# Tuning an antibody Fv against a Nocardia anti-sigma factor antagonist

The starting design is an antibody Fv with no reliably placed pose on its target, an anti-sigma factor antagonist from Nocardia (possibly just one domain of it).

Target: MYTSVMYGGGEEMSVLVDDNGLSVEVDRTGGALVISAHGDVDAMTADQLQSVLDRMSEAFEDADQAAPVIDLSGVGFLGSAGLSVLHAAATTVTPRRLRVVASGAAKRVIQVTGLDRMVSVYDDLASAGVGVR

Starting design: VH: EVQLVQSGAEVKKPGSSVKVSCKASGYTRIFSFSHWVRQAPGQSLEWIGYIIPGYGGSDYNQKFKNRATLTVDNPTNTAYMELSSLRSEDTAFYYCVNQVFFSTYWGQGTLVTVSS VL: DIQLTQSPSTLSASVGDRVTITCRASESPSDGDFNAATWFQQKPGKAPKLLMYADDGHLSGVPSRFSGSGSGTEFTLTISSLQPDDFATYYCQQYSTSDDSFGQGTKVEVK

Folding the sequences together gives this model.
Amino acid sequence: MYTSVMYGGGEEMSVLVDDNGLSVEVDRTGGALVISAHGDVDAMTADQLQSVLDRMSEAFEDADQAAPVIDLSGVGFLGSAGLSVLHAAATTVTPRRLRVVASGAAKRVIQVTGLDRMVSVYDDLASAGVGVR
Amino acid sequence: EVQLVQSGAEVKKPGSSVKVSCKASGYTRIFSFSHWVRQAPGQSLEWIGYIIPGYGGSDYNQKFKNRATLTVDNPTNTAYMELSSLRSEDTAFYYCVNQVFFSTYWGQGTLVTVSS
Amino acid sequence: DIQLTQSPSTLSASVGDRVTITCRASESPSDGDFNAATWFQQKPGKAPKLLMYADDGHLSGVPSRFSGSGSGTEFTLTISSLQPDDFATYYCQQYSTSDDSFGQGTKVEVK
Repeated sequence: MYTSVMYGGGEEMSVLVDDNGLSVEVDRTGGALVISAHGDVDAMTADQLQSVLDRMSEAFEDADQAAPVIDLSGVGFLGSAGLSVLHAAATTVTPRRLRVVASGAAKRVIQVTGLDRMVSVYDDLASAGVGVR
Repeated sequence: EVQLVQSGAEVKKPGSSVKVSCKASGYTRIFSFSHWVRQAPGQSLEWIGYIIPGYGGSDYNQKFKNRATLTVDNPTNTAYMELSSLRSEDTAFYYCVNQVFFSTYWGQGTLVTVSS
Repeated sequence: DIQLTQSPSTLSASVGDRVTITCRASESPSDGDFNAATWFQQKPGKAPKLLMYADDGHLSGVPSRFSGSGSGTEFTLTISSLQPDDFATYYCQQYSTSDDSFGQGTKVEVK
């Protein structure tokens, strides 16, 4: 399901595609774990995102690593099931603060529900401090 | 369905403290903020602060930061607001407000009267 | 601290009227693009209830006659055709990372 490819100075993982239209990528290039979602995160798909986070549990639990980044810039709909995944992740990474890249509707949902009081929200990966060159 | 039941009305003397409880029932713990808001008779709503159950983060309106303390007893799903050094202008209805994703639930209110 | 001032403080109106309530912040919040008012409705003897998250009635499930708009320091709540159930006091709240202040309220009453 996942594959790792080392090139350059980083690691690239395969995309998981589900029949429900959510794909999740994992990337460690740039010194932090970045989990990128494309599609909708709802009751039908939230378990896929959760399962990827569970596979990366060391990054979420190890306080000596940089805080993970969850990139939702490709997410069109973010429902309560997806918010629950983010809330659990935010709790797990404490005392570090989970970094979330979001724009448009997803960013608005995070702000309206108050989840931005538990996570740091950025417009893009560069502003989140992910080493893009 | 979320329901919030607050402790009963209180009459207090200036300089004392009050602790209002708010017991929540009928909900999931997936995502919740516990806010406290007050309203003096005939006046506007005034936000006191919030606490996030389980996560433990909190923040206060600067006006109340030195007098208000918000706590949560997670096993009983009960939030508490303690306000110290009470003054007559603290006479108000005090509300607990749970924010659960897109839903906001209000307690019935607790009248605290501060008089000499 | 950000202070919210609503206008008018009291508004007399009839069923069917278009009603507009304004909420003005003393300064813009510093936390970015999503600076919108949340609106509450309160009837006498009742706790306030959420009317509208920010400027999006779709998220709150509010009747289509209610709409919100605005940005920066000025926000409006509009009731396109006032119904009997809409006579109440309306509060704005600015929701940002560190400031949850309320406006002083606007009472909408029968003309």

Every structure here, and every gain, loss or neutral effect, is a computed estimate rather than a measurement. Residues are numbered sequentially along each chain. Each mutant is built from and compared with the working design, the best one so far.

## Mutant 1: CDR-H1 and CDR-H3

Changing heavy-chain Phe33 to Tyr and Phe101 to Leu is predicted to weaken binding. One adds a hydroxyl and the other removes a ring, but with no dependable pose before or after, contacts cannot explain the loss.

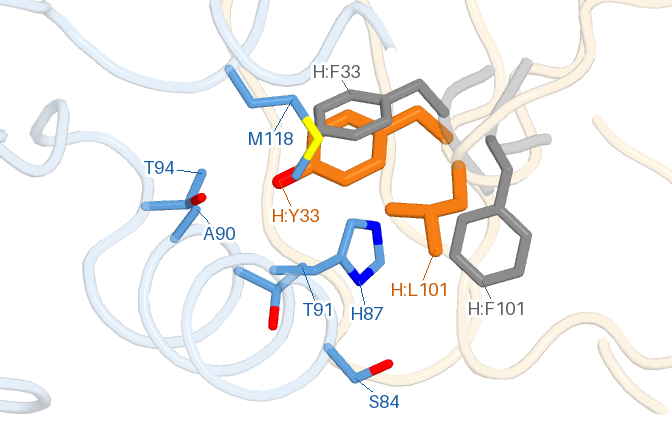
Heavy-chain Phe33 to Tyr and Phe101 to Leu, overlaid near target His87 and Met118, with old side chains gray, new ones orange and target residues blue. Only one of the repeated predictions is pictured each time, with dashes for its possible hydrogen bonds; the discussion ignores those that don't recur across predictions.

## Mutant 2: CDR-H3 and CDR-L1

With heavy-chain Phe101 to Asn and light-chain Phe34 to Leu, the Fv is predicted to bind worse. Two aromatic rings are gone, and the placement remains too uncertain to interpret.

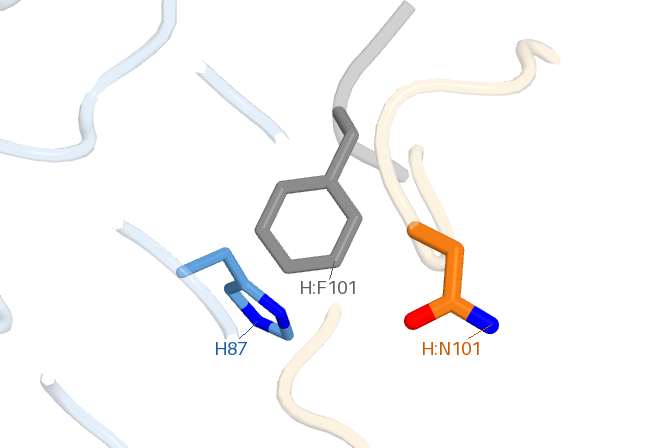
Heavy-chain Phe101 to Asn, overlaid near target His87.

## Mutant 3: CDR-H2 and CDR-L3

Heavy-chain Tyr50 to Asp plus light-chain Ser96 to Trp is predicted to be harmful. The added charge and bulk yield no clear pose, so the starting sequence remains the working design.

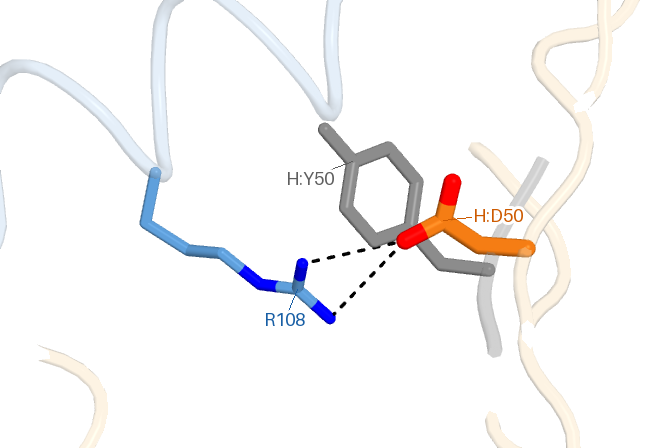
Heavy-chain Tyr50 to Asp, overlaid near target Arg108.

## Mutant 4: CDR-H2, CDR-L1 and CDR-L3

Together, heavy-chain Gly57 to Gln, light-chain Ala36 to Leu and light-chain Tyr95 to Arg are predicted to strengthen binding greatly. A well-defined pose appears, and all three are kept.

Light-chain Arg95 forms a salt bridge with target Asp116 and a hydrogen bond to the backbone of target Gln111. It also rests against target Arg117, despite their like charges. Light-chain Leu36 gives target Val112 a hydrophobic partner, while heavy-chain Gln57 makes no lasting contact. The light-chain pair looks responsible, though this mutant cannot divide the credit.

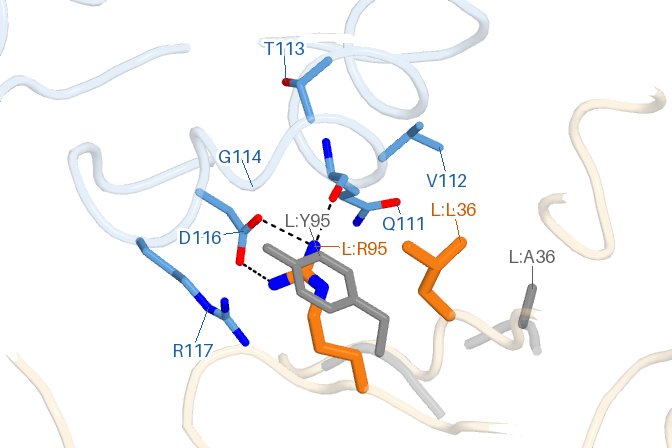
Light-chain Tyr95 to Arg and Ala36 to Leu, with target Gln111, Val112, Asp116 and Arg117.

## Mutant 5: CDR-L3

Light-chain Arg95 to Val alone is predicted to destabilize the complex severely. The defined pose disappears. Valine can neither pair with target Asp116 nor offer a side-chain hydrogen bond to target Gln111, which suggests that arginine's reach and polar tip anchor this site.

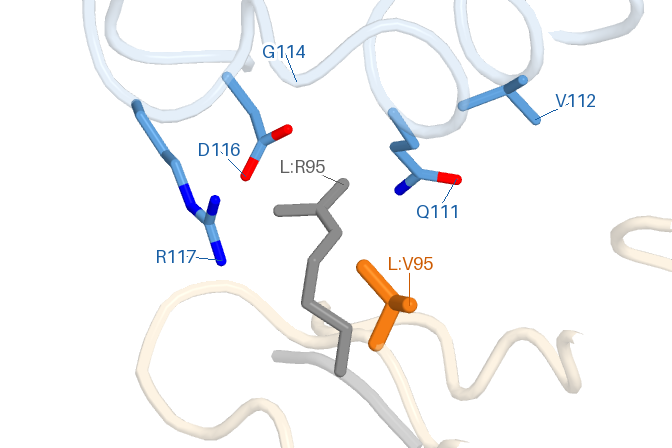
Light-chain Arg95 to Val, laid onto the earlier pose beside target Gln111, Asp116 and Arg117.

## Mutant 6: Light-chain framework and CDR-L3

A large drop in binding is predicted for light-chain Tyr53 to Leu with Asp100 to Trp. The tyrosine's contact with target Val112 and the aspartate's salt bridge to target Arg117 both vanish, and neither replacement holds a contact. The Fv shifts, gaining some heavy-chain contacts and losing others. Either substitution could be the cause.

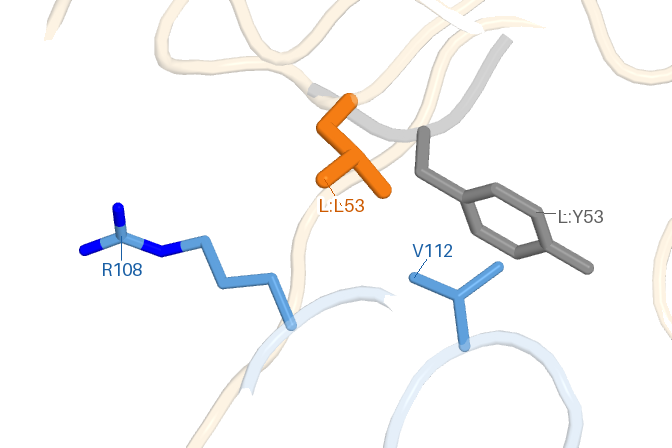
Light-chain Tyr53 to Leu, overlaid with target Arg108 and Val112.

## Mutant 7: CDR-L3

Light-chain Thr97 to Ser and Asp99 to Thr are predicted to be helpful, and both join the working design. Thr97 only grazes target Asp116 and Arg117, and Ser97, Asp99 and Thr99 have no persistent target contacts. The interface therefore offers no clear explanation for the gain.

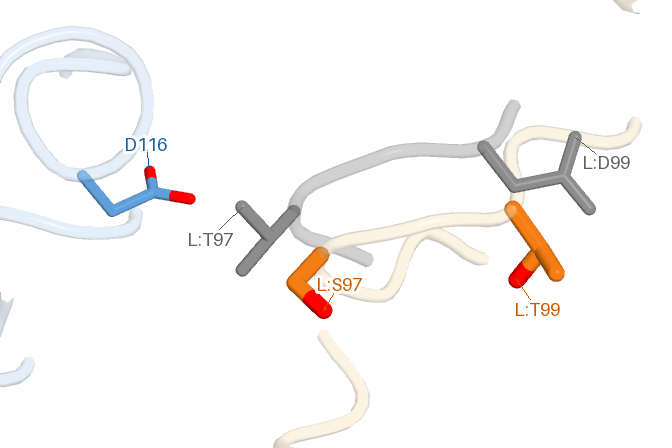
Light-chain Thr97 to Ser and Asp99 to Thr, with target Asp116.

## Mutant 8: CDR-H1

Heavy-chain Phe31 to Ile is predicted to boost binding and is carried forward. The phenylalanine lies against the target helix at Ser84 and His87, whereas isoleucine just brushes His87.

Meanwhile, heavy-chain Phe101 picks up target His87 and Leu115, and heavy-chain Phe33 also reaches Leu115, although heavy-chain Tyr55 and Gln99 give up some contacts. The smaller side chain may leave room for neighboring rings to settle.

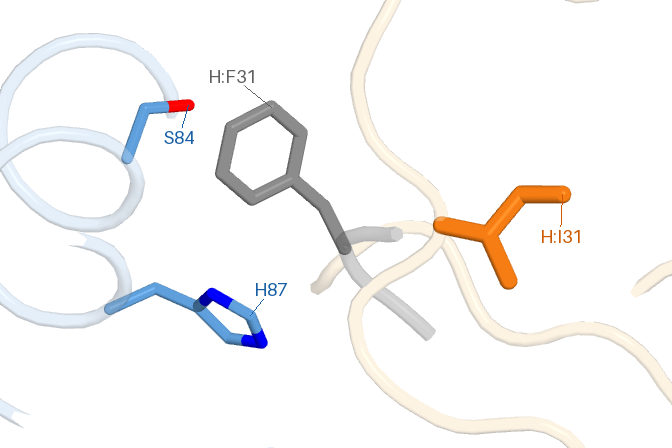
Heavy-chain Phe31 to Ile, beside target Ser84 and His87.

## Mutant 9: CDR-H3 and CDR-L1

Combining heavy-chain Phe101 to Leu with light-chain Gly32 to Asp and Asn35 to Gly is predicted to diminish binding sharply. No reliable pose survives. In the working design, heavy-chain Phe101 covers target Leu83, Ser84, His87 and Leu115, while the two light-chain positions offer only a glancing contact from Asn35 to target Arg108. The lost ring is the main suspect, though glycine could also loosen CDR-L1.

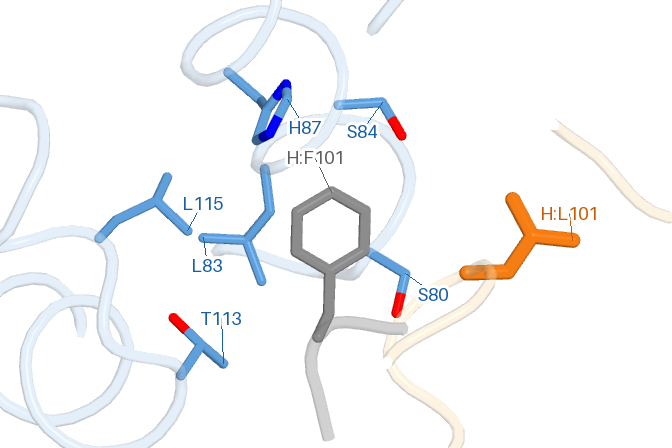
Heavy-chain Phe101 to Leu, laid onto the earlier pose among target Leu83, Ser84, His87 and Leu115.

## Mutant 10: CDR-H1, CDR-H3 and CDR-L1

This mutant carries heavy-chain Ile31 to Phe, heavy-chain Phe101 to Leu and light-chain Gly32 to Asp, and is predicted to bind far worse. Heavy-chain Leu101 only skims target Ser80, Leu83, Val112 and Thr113, apparently too small to replace the ring. The restored heavy-chain Phe31 meets target His87, heavy-chain Phe33 loses target Leu115, and light-chain Asp32 finds no steady partner.

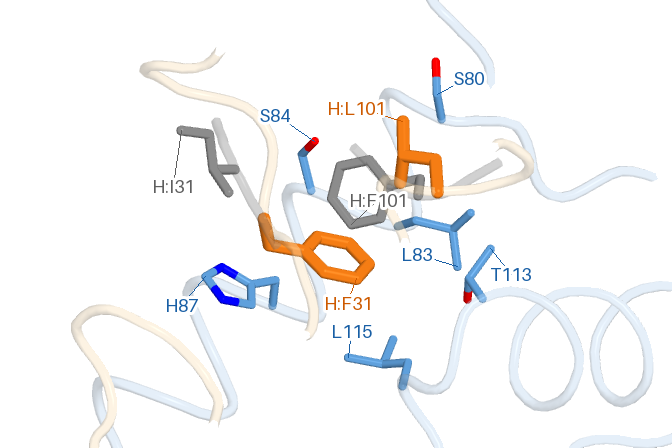
Heavy-chain Phe101 to Leu and Ile31 to Phe, with target Ser80, Leu83, His87 and Leu115.

## Mutant 11: CDR-H1 and CDR-H2

Pairing heavy-chain Ile31 to Phe with Ile52 to Ser is predicted to destabilize the complex. Phe31 now spreads over target Leu83, His87, Thr113 and Leu115, but heavy-chain Phe101 loses target Ser84 and His87, again suggesting that the rings compete. Small, polar Ser52 also gives up most of isoleucine's hydrophobic contact with target Met118.

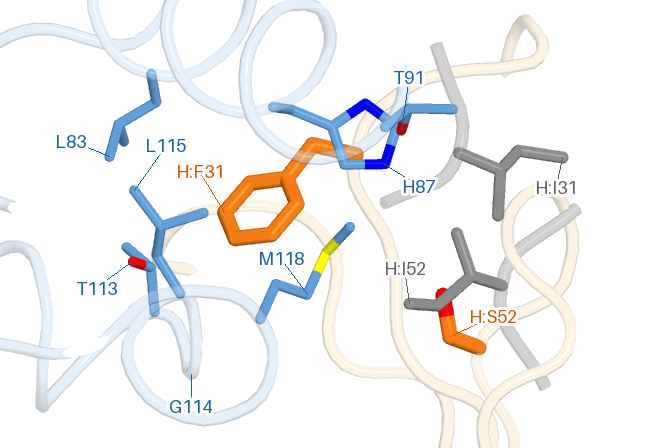
Heavy-chain Ile31 to Phe and Ile52 to Ser, with target His87, Leu115 and Met118.

## Mutant 12: CDR-L1

Light-chain Phe34 to Asp is predicted to be harmless, though it offers no gain and is not kept. The ring's packing against target Gln111 and Asp116 gives way to a faint contact with target Arg108. Light-chain Arg95 moves its hydrogen bond to the backbone of target Val112, so local adjustments may compensate.

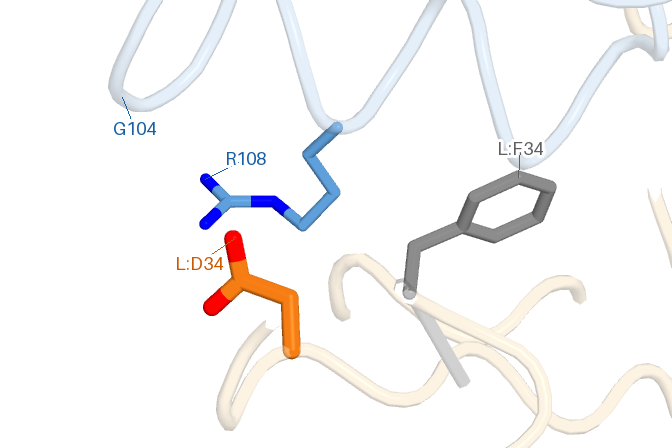
Light-chain Phe34 to Asp, overlaid with target Gly104 and Arg108.

## Mutant 13: CDR-H3 and CDR-L3

Heavy-chain Phe101 to Asn with light-chain Arg95 to Glu is predicted to weaken binding drastically. The Fv loses its defined placement. Asparagine puts a small amide where a ring covers target Leu83 and Leu115, and glutamate would bring negative charge toward target Asp116. Both are plausible causes.

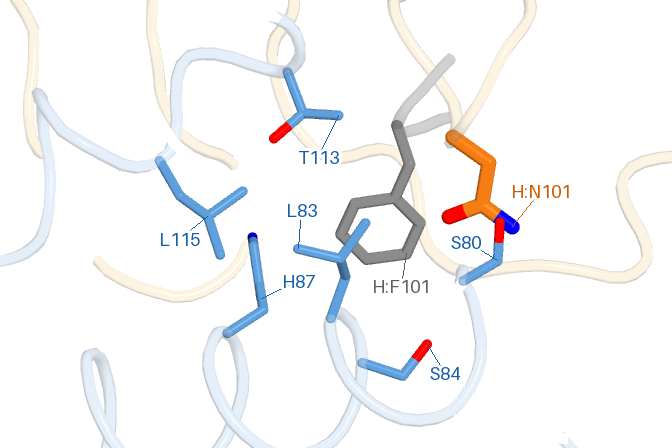
Heavy-chain Phe101 to Asn, laid onto the earlier pose near target Leu83, His87 and Leu115.

## Mutant 14: CDR-H3 and CDR-L1

Heavy-chain Gln99 to His, heavy-chain Phe102 to Tyr and light-chain Gly32 to Asp are together predicted to be very harmful. The pose becomes uncertain. Gln99 normally hydrogen-bonds to the backbone of target Thr113, a geometry histidine may not match. Phe102 sits among target Leu83, Val109, Val112 and Thr113, a largely nonpolar spot where a hydroxyl could be costly to bury.

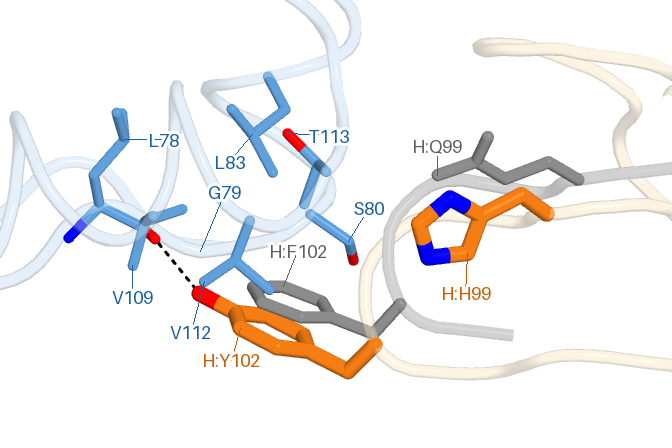
Heavy-chain Phe102 to Tyr and Gln99 to His, with target Leu83, Val109, Val112 and Thr113.

## Mutant 15: CDR-L1

On its own, light-chain Gly32 to Asp is predicted to leave binding about unchanged, and it is not adopted. Where glycine has no stable contact, aspartate forms a salt bridge with target Lys107, but heavy-chain Phe33 and Phe101 both lose target Leu115. This neutral result suggests that the other substitutions drive the losses in mutants 9, 10 and 14.

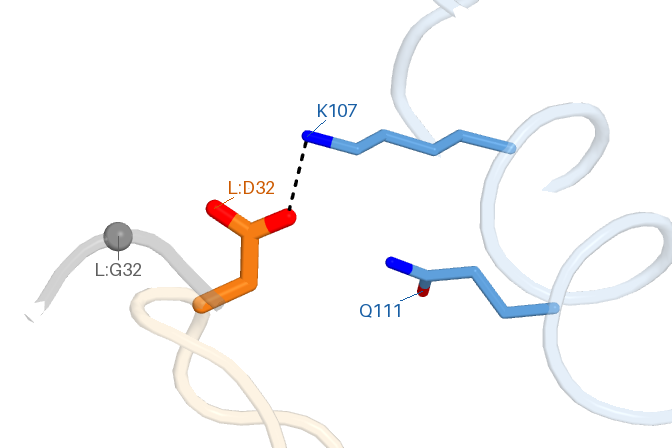
Light-chain Gly32 to Asp, overlaid with target Lys107 and Gln111.

## Mutant 16: CDR-H1 and CDR-L1

Little change in binding is predicted for heavy-chain Phe33 to Met with light-chain Phe34 to Tyr, so neither is kept. Methionine retains target Gly114 and Arg117 but loses Leu115 and Met118, while the tyrosine leaves target Gln111 and Asp116. Heavy-chain Tyr55 gains packing and a backbone hydrogen bond at target Met118, perhaps compensating. Light-chain Arg95 loses its salt bridge and hydrogen bond, so those bonds may not be its whole contribution.

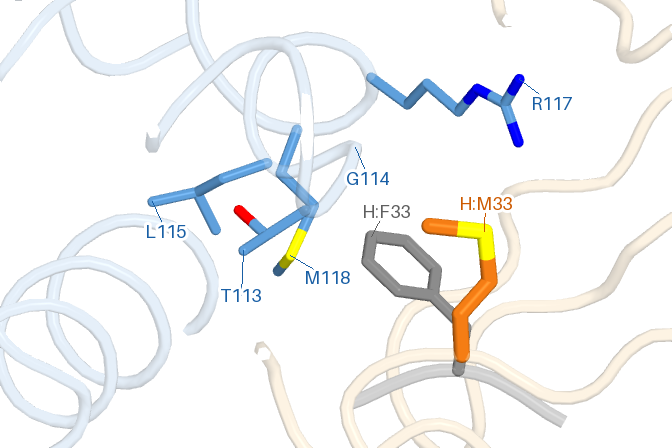
Heavy-chain Phe33 to Met, with target Gly114, Leu115, Arg117 and Met118.

## The final design and what the target wants

Mutant 8 is the best overall, with a confidently modelled interface, and is predicted to bind far better than the start. It carries heavy-chain Ile31 and Gln57, and light-chain Leu36, Arg95, Ser97 and Thr99.

Final design: VH: EVQLVQSGAEVKKPGSSVKVSCKASGYTRIISFSHWVRQAPGQSLEWIGYIIPGYGQSDYNQKFKNRATLTVDNPTNTAYMELSSLRSEDTAFYYCVNQVFFSTYWGQGTLVTVSS VL: DIQLTQSPSTLSASVGDRVTITCRASESPSDGDFNLATWFQQKPGKAPKLLMYADDGHLSGVPSRFSGSGSGTEFTLTISSLQPDDFATYYCQQRSSSTDSFGQGTKVEVK

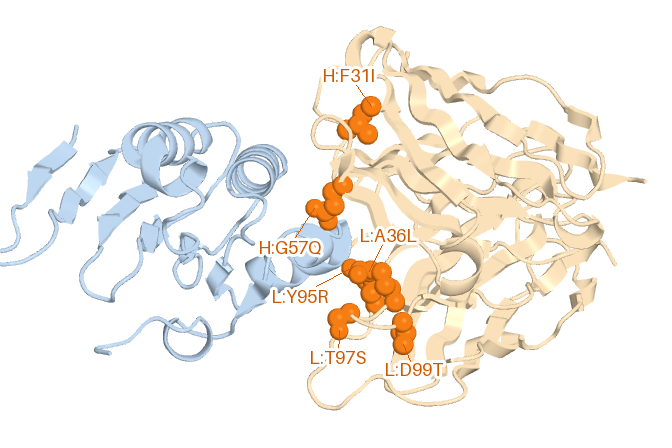
The final complex, with the target pale blue, the binder pale orange and side chains that differ from the start as orange spheres.

The predictions favor hydrophobic cover for a mostly helical site. Heavy-chain Phe101 and Phe102 span target Leu83, His87, Val109, Val112 and Leu115, with the smaller Ile31 alongside. Light-chain Leu36 and Tyr53 also meet target Val112, and heavy-chain Phe33 and Ile52 meet target Met118. Polar partners complete the fit: light-chain Arg95 by target Asp116, light-chain Asp100 by target Arg117, and heavy-chain Gln99 at the backbone of target Thr113.

The clearest things to avoid are a short nonpolar residue at light-chain 95 and phenylalanine at heavy-chain 31. Every mutant that replaces heavy-chain Phe101 also fares worse, although that position is never changed alone. Light-chain positions 32 and 34 appear tolerant, but an extra salt bridge from position 32 brings no predicted gain.